Mutating a nanobody against an Anaeromyxobacter thioredoxin family protein

The target, a thioredoxin family protein from an unclassified Anaeromyxobacter: LPALGALAAAPAPTASGPALVELVSRSCPICRSMEPVVAEAERGCPGAHVRRRLVEEPEGAALARRHAVRGVPTFLVLDGAGRELRRLVGAQPVDALTDALQLATGRICDARPVKGREPARGG

The starting nanobody: QVQLVESGGGLVQAGGSLRLSCAASGFTFRNYNTHWYRQAPGKEREWVAAILRSGGVTHYADSVKGRFTISRDNAKNTVYLQMNSLKPEDTAVYYCNVNVRVGPGRRESYWGQGTQVTVSA

Predicted complex (target, then binder):
């Protein structure tokens, strides 16, 4: 039997969909203080991630130039074409990052399937 | 104490409409996304719709898109579910849900007692 290769599902697309990008620098205490806040926002939105890019590295530098970013940390919400939808400058609370992740990904971060059992009733 | 109280359920013929309400108290309502879920007898509870705390972004399960509309009134601490073109498979207890921050990195889910919707053929 000739191998009719299943036409495999298309190769995994290059993932360039909407994103939340954090521009940081190596010598940035505020950027470091944001690490746990970003981690909390990501935990609250499973499957969504903040892309961190150093402005000292080629991609971060290019993004900083393209978007005229003048300070770090700066969070950019980008669409699939790389167009800026929203910007957050400086330190941010977790709720602002969660809102940005929802905008970037189209998710409702705290909507979850409830399995198996009725939830425990309060009181 | 967080309280959610659903109302507006009832018996309706297929093709009919109902509007559910969920009155919220005991937390700062406008700071939280609000969800509707439903649970048919013998089935797992399933997510139906959500509205972001800003009120401008809504999402729906595929099974209800185009028929159901979620909305909120922050002044009344109330979220609504307008249900049109109802089908027998929409028969379920409908619950509203909020996930309230109770500490750093910690959220607790709160649910109302639910309101029964029964759609007859």
């Amino acid at each position: 039997l000739p191998a009719l290769g299943a036409l495999a599902a298309a190769p995994a697309p290059t993932a360039s969909g909407p994103a939340l990008v954090e521009l940081v620098s190596r010598s940035c205490p505020i950027c470091r203080s944001m690490e746990p806040v970003v981690a909390e926002a990501e935990r609250g939105c499973p499957g969504a991630h903040v892309r961190r890019r150093l402005v000292e590295e080629p991609e971060g530098a290019a993004l900083a130039r393209r978007h005229a970013v003048r300070g770090v940390p700066t969070f950019l919400v980008l669409d699939g074409a790389g167009r800026e939808l929203r910007r957050l400058v400086g330190a941010q609370p977790v709720d602002a990052l969660t809102d940005a992740l929802q905008l970037a990904t189209g998710r409702i971060c705290d909507a979850r399937p409830v399995k198996g059992r009725e939830p425990a009733r309060g009181g | 104490q967080v309280q959610l109280v659903e109302s507006g359920g009832g018996l309706v013929q297929a093709g009919g409409s109902l509007r559910l309400s969920c009155a919220a108290s005991g937390f700062t309502f406008r700071n939280y996304n609000t969800h509707w879920y439903r649970q048919a007898p013998g089935k797992e509870r399933e997510w139906v719709a959500a509205i972001l705390r800003s009120g401008g972004v809504t999402h729906y399960a595929d099974s209800v898109k185009g028929r159901f509309t979620i909305s909120r009134d922050n002044a009344k601490n109330t979220v609504y579910l307008q249900m049109n073109s109802l089908k027998p498979e929409d028969t379920a207890v409908y619950y509203c849900n909020v996930n309230v921050r109770v500490g750093p990195g910690r959220r607790e889910s709160y649910w109302g007692q639910g309101t029964q919707v029964t759609v007859s053929a």

The site runs from a helical stretch of the target, carrying D95, D99, Q102 and L103, into a loop that presents hydrophobic I108 and acidic D110. The binder's CDR2 faces the helix and I108, while its N33 and H35 in CDR1 and N99 in CDR3 hydrogen-bond to target D110. Numbering is sequential along each chain, with no antibody scheme. All structures and binding effects here are computed rather than measured.

The first variant carries N99D and R101F in CDR3, and the result is a large predicted loss. Binder N99 originally hydrogen-bonds to target D110, and binder R101 forms a salt bridge with target E40. The variant cannot be placed reliably, so its contacts are unknown. An acid facing D110 could be repelled, and phenylalanine cannot form the bridge. The starting sequence remains the working design.

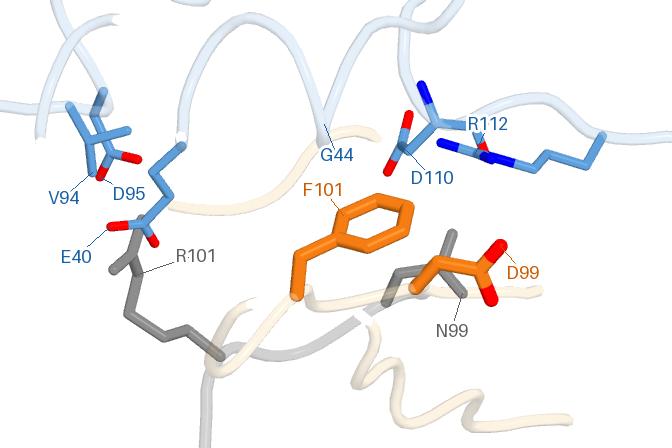
N99D and R101F are laid onto the earlier pose, with old side chains gray, new ones orange and target residues, including E40 and D110, blue. The close-ups each come from a single predicted structure, whose polar contacts are dashed; the discussion ignores those that don't recur across predictions.

With L52A and S54R in CDR2, the nanobody is predicted to bind far better. Binder S54 has no stable partner, whereas arginine reaches target D99 to form a salt bridge. Alanine gives up most of leucine's packing against target Q102 and I108, but the pose shifts, bringing binder N33 against I108 and binder V57 against target Q102 and G106. The added charge, the reduced bulk or both may help. Both mutations enter the working design.

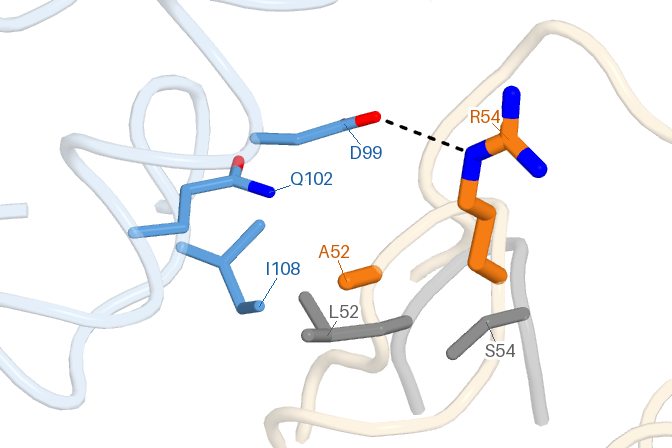
L52A and S54R are shown with target D99, Q102 and I108.

Pairing V57L in CDR2 with R101H in CDR3 is predicted to be very harmful, and neither is kept. Binder V57 nestles among target Q102, L103, G106 and I108, and binder R101 now pairs with target D95. No dependable pose emerges for the variant. Leucine may crowd the patch, and mostly neutral histidine is probably a poor partner for an acid.

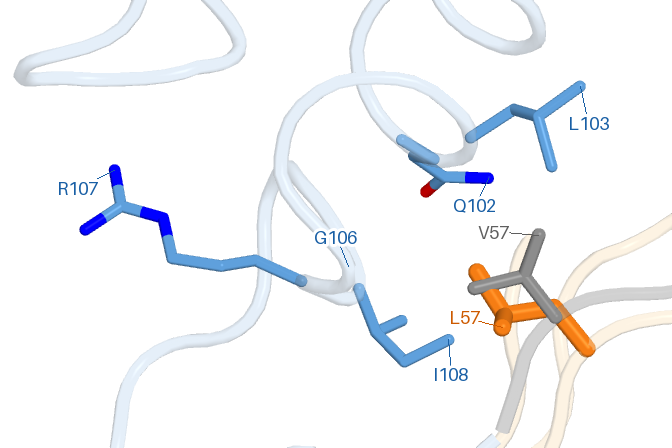
V57L is shown among target Q102, L103, G106 and I108.

N33D in CDR1 and V57D in CDR2 give much lower predicted affinity and are dropped. Binder N33 hydrogen-bonds to target Q102 and D110, and both mutated positions lie against target I108. The new arrangement is uncertain, but one aspartate plausibly meets a like charge at D110 while the other buries a charge where valine packs.

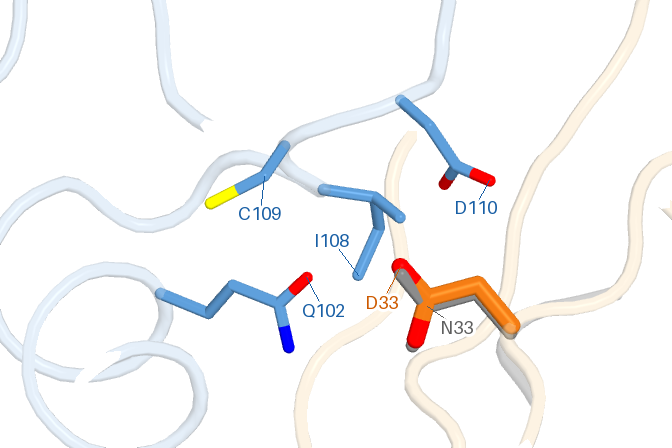
N33D is overlaid on the earlier pose beside target Q102, I108 and D110.

The CDR2 mutations A50G and V57T bring a predicted gain and join the working design. Glycine largely withdraws from target I108, while binder H35 gains contact with that residue. Threonine, branched like valine, keeps target Q102, G106 and I108 but loses L103. Removing alanine's methyl group may let H35 settle closer, though neither mutation is tested alone.

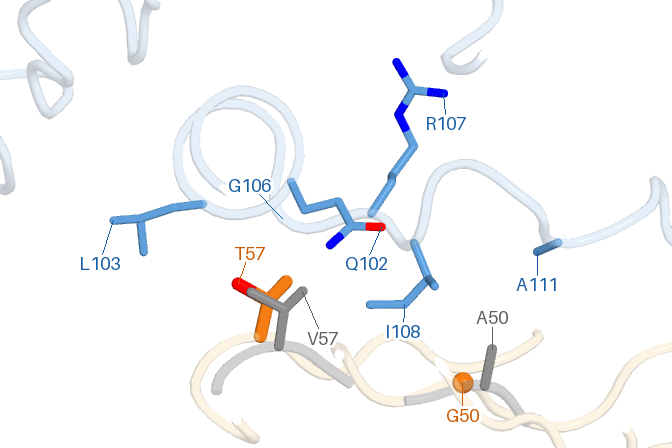
A50G and V57T appear with target Q102, L103, G106 and I108.

Next come R53G and T57Y in CDR2, with a large predicted loss that leaves the working design unchanged. Binder R53 bridges to target D95 and D99, whereas glycine holds no lasting contact. Tyrosine rests on target L103 in place of Q102, G106 and I108, suggesting that its ring is too large for threonine's spot. New CDR3 contacts with target E40 and V94 apparently do not compensate.

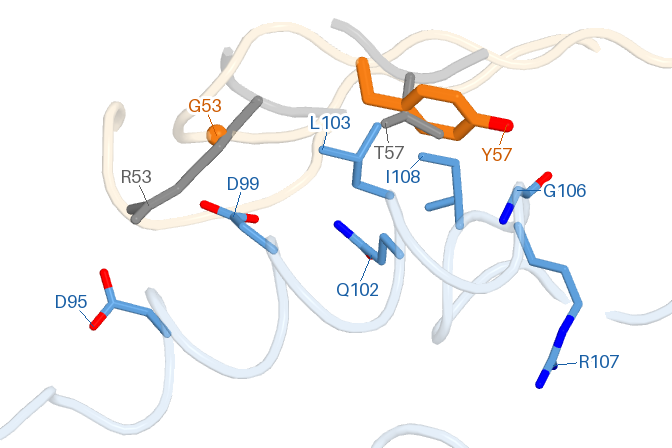
R53G and T57Y appear with target D95, D99, L103 and I108.

The variant with I51L and A52P, also in CDR2, is predicted to bind far worse and is set aside. Both original residues only graze target I108, and the variant has no trustworthy pose, so contacts explain little. Proline's constrained backbone or leucine's different branching might distort the loop.

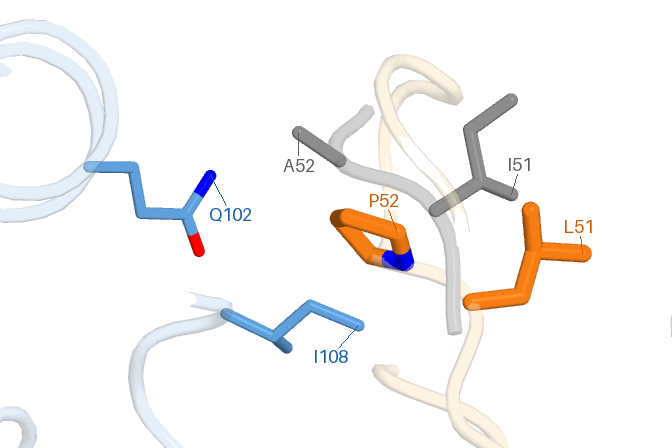
I51L and A52P are drawn near target Q102 and I108.

For N33S in CDR1 with S109G in CDR3, predicted affinity falls sharply, so neither is retained. Binder S109 only brushes the target, whereas binder N33 bonds to target Q102 and D110. The variant's placement is unresolved, but serine may be too short to serve both of asparagine's partners.

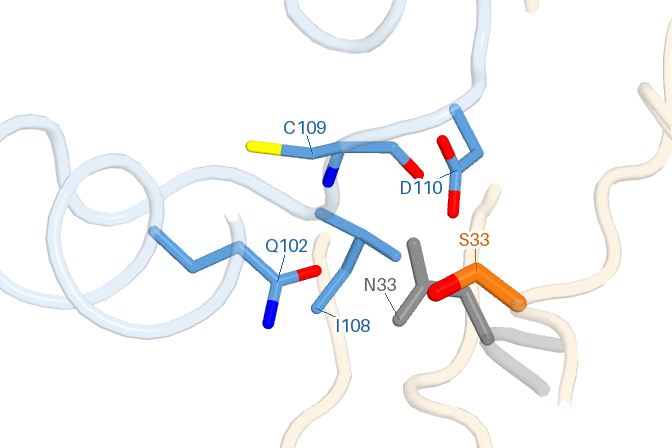
N33S is drawn beside target Q102, I108 and D110.

Together, R54K and T57V in CDR2 are predicted to be helpful, and both are carried forward. Binder R54 pairs with target D99 but also sits near positively charged target R86. Lysine keeps the salt bridge without that close approach, and the restored valine regains target L103. Less repulsion or fuller packing could account for the gain.

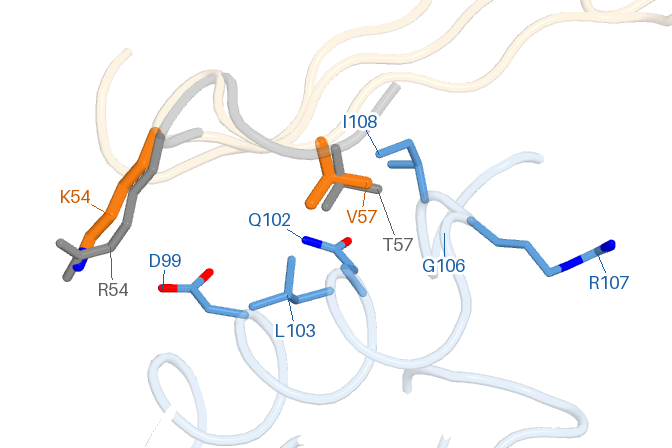
R54K and T57V are shown with target D99, Q102, L103 and I108.

N31L in CDR1 and R53G in CDR2 produce a predicted loss and are not adopted. Binder N31 has no persistent contact, and leucine only skims target D95. Glycine gives up the salt bridge to target D99. The pose also moves, separating binder H35 from target I108 and breaking the bond from binder Y37 to the backbone of target R112.

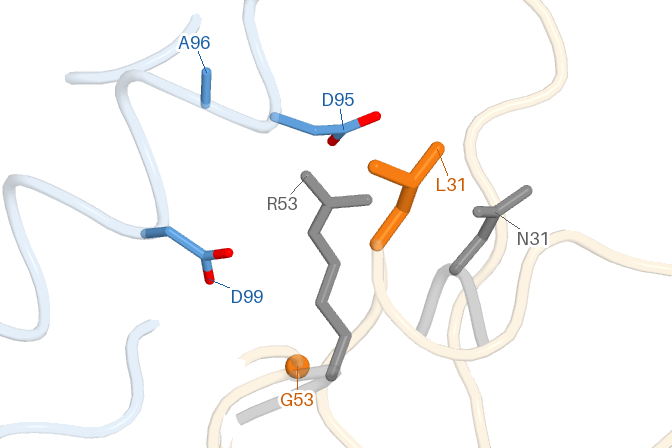
N31L and R53G are shown near target D95, A96 and D99.

Combining G50A and R53G in CDR2 leaves predicted affinity about the same, and the working design stands. Alanine packs against target I108 again, and glycine replaces the salt bridge to target D99 with a backbone hydrogen bond. In the shifted pose, binder N31 and Y32 meet target D95, perhaps offsetting contacts lost along the target loop. Binder R53 thus appears dispensable in this setting.

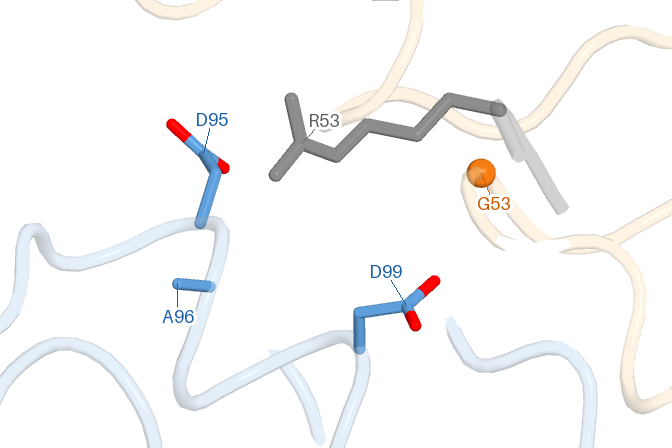
R53G is shown with target D95, A96 and D99.

When N31L in CDR1 accompanies G50A in CDR2, the nanobody is predicted to bind worse, and the pair is discarded. Leucine, like asparagine, finds no steady partner. Alanine gains target I108, while binder H35 loses it and binder E44 loses target K115. Across these overlapping pairs, both losses include N31L, which makes it a suspect, although its own contacts do not explain why.

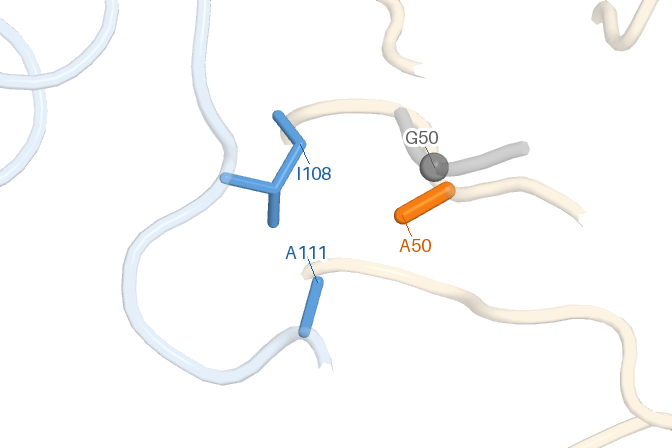
G50A appears beside target I108 and A111.

N33S and S109G return on the current working design and again give a large predicted loss, so they stay out. This time there is a pose to read, though a shifted one. Binder S33 keeps the bond to target Q102 but loses D110 and I108, while binder position 109 remains marginal. This supports the idea that serine is too short, though glycine could also loosen CDR3.

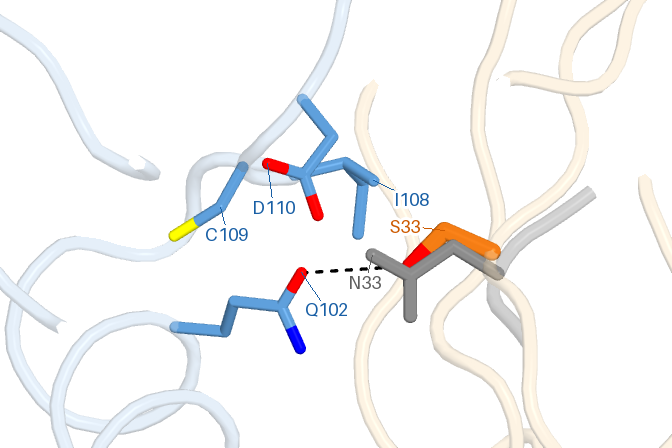
N33S appears with target Q102, I108, C109 and D110.

N33T in CDR1 plus K54H in CDR2 is predicted to be very harmful and is not taken up. Threonine retains target Q102 and I108 but misses D110, and histidine loses the salt bridge to target D99. As the pose shifts, binder H35 and N99 also lose their bonds to the D110 side chain. A new bridge from binder R107 to that acid seems an insufficient replacement.

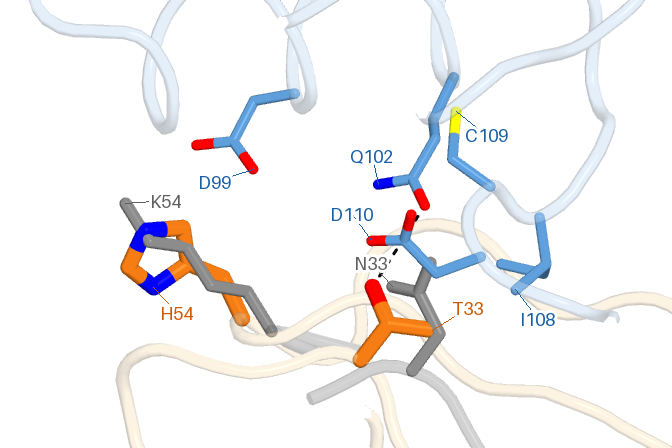
N33T and K54H are drawn with target D99, Q102, I108 and D110.

With H59W in CDR2 and N99F in CDR3, predicted affinity is far lower, and neither is kept. Binder H59 lies against target R107, and binder N99 bonds to the side chain and backbone of target D110. No credible pose is found for the variant. Phenylalanine cannot make those bonds, and either large ring might crowd the interface.

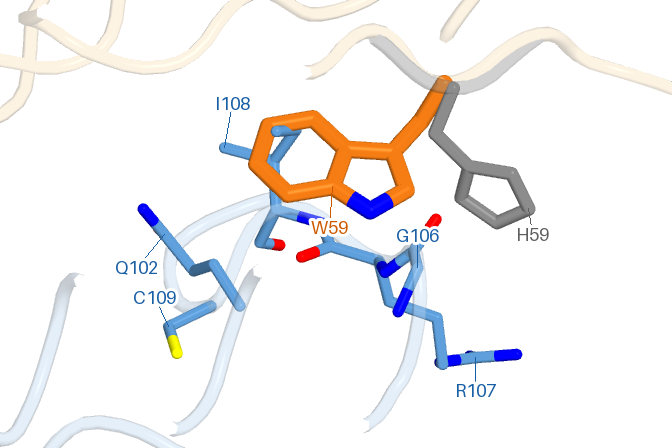
H59W is laid onto the earlier pose near target G106, R107 and I108.

The best design overall carries A50G, L52A and S54K and is predicted to bind far better than the start, with a confidently modelled interface: QVQLVESGGGLVQAGGSLRLSCAASGFTFRNYNTHWYRQAPGKEREWVAGIARKGGVTHYADSVKGRFTISRDNAKNTVYLQMNSLKPEDTAVYYCNVNVRVGPGRRESYWGQGTQVTVSA

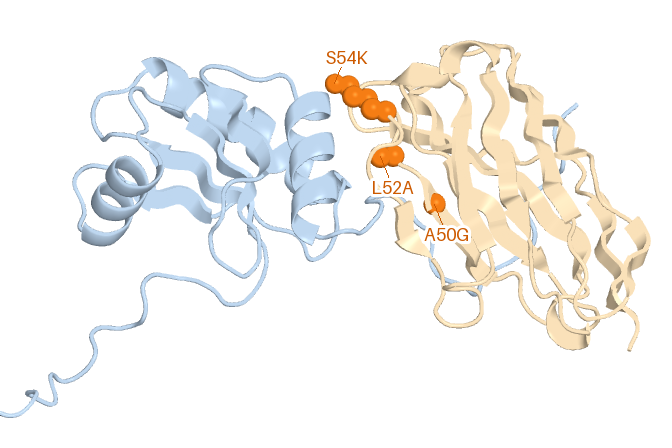
The final complex shows the target in pale blue and the binder in pale orange, with the changes A50G, L52A and S54K as orange spheres.

The predictions favor a binder that surrounds target D110 with hydrogen-bonding side chains, here N33, H35 and N99, and offers target D99 a positive charge from position 54. Lysine and arginine both form that bridge, with lysine avoiding target R86, while a second bridge from binder R53 appears less necessary. Around target I108, they favor small residues at binder positions 50 and 52 and a compact, branched valine or threonine at 57. The binder's framework residues Y37, E44 and W47 extend the contact along the target loop.

They disfavor acids at binder positions 33, 57 and 99, serine or threonine at 33, bulky rings at 57, 59 and 99, proline at 52, histidine at 54, leucine at 31 or 57, and the replacement of R101. Because every mutation is tested with a partner, each of these single-position preferences remains an inference.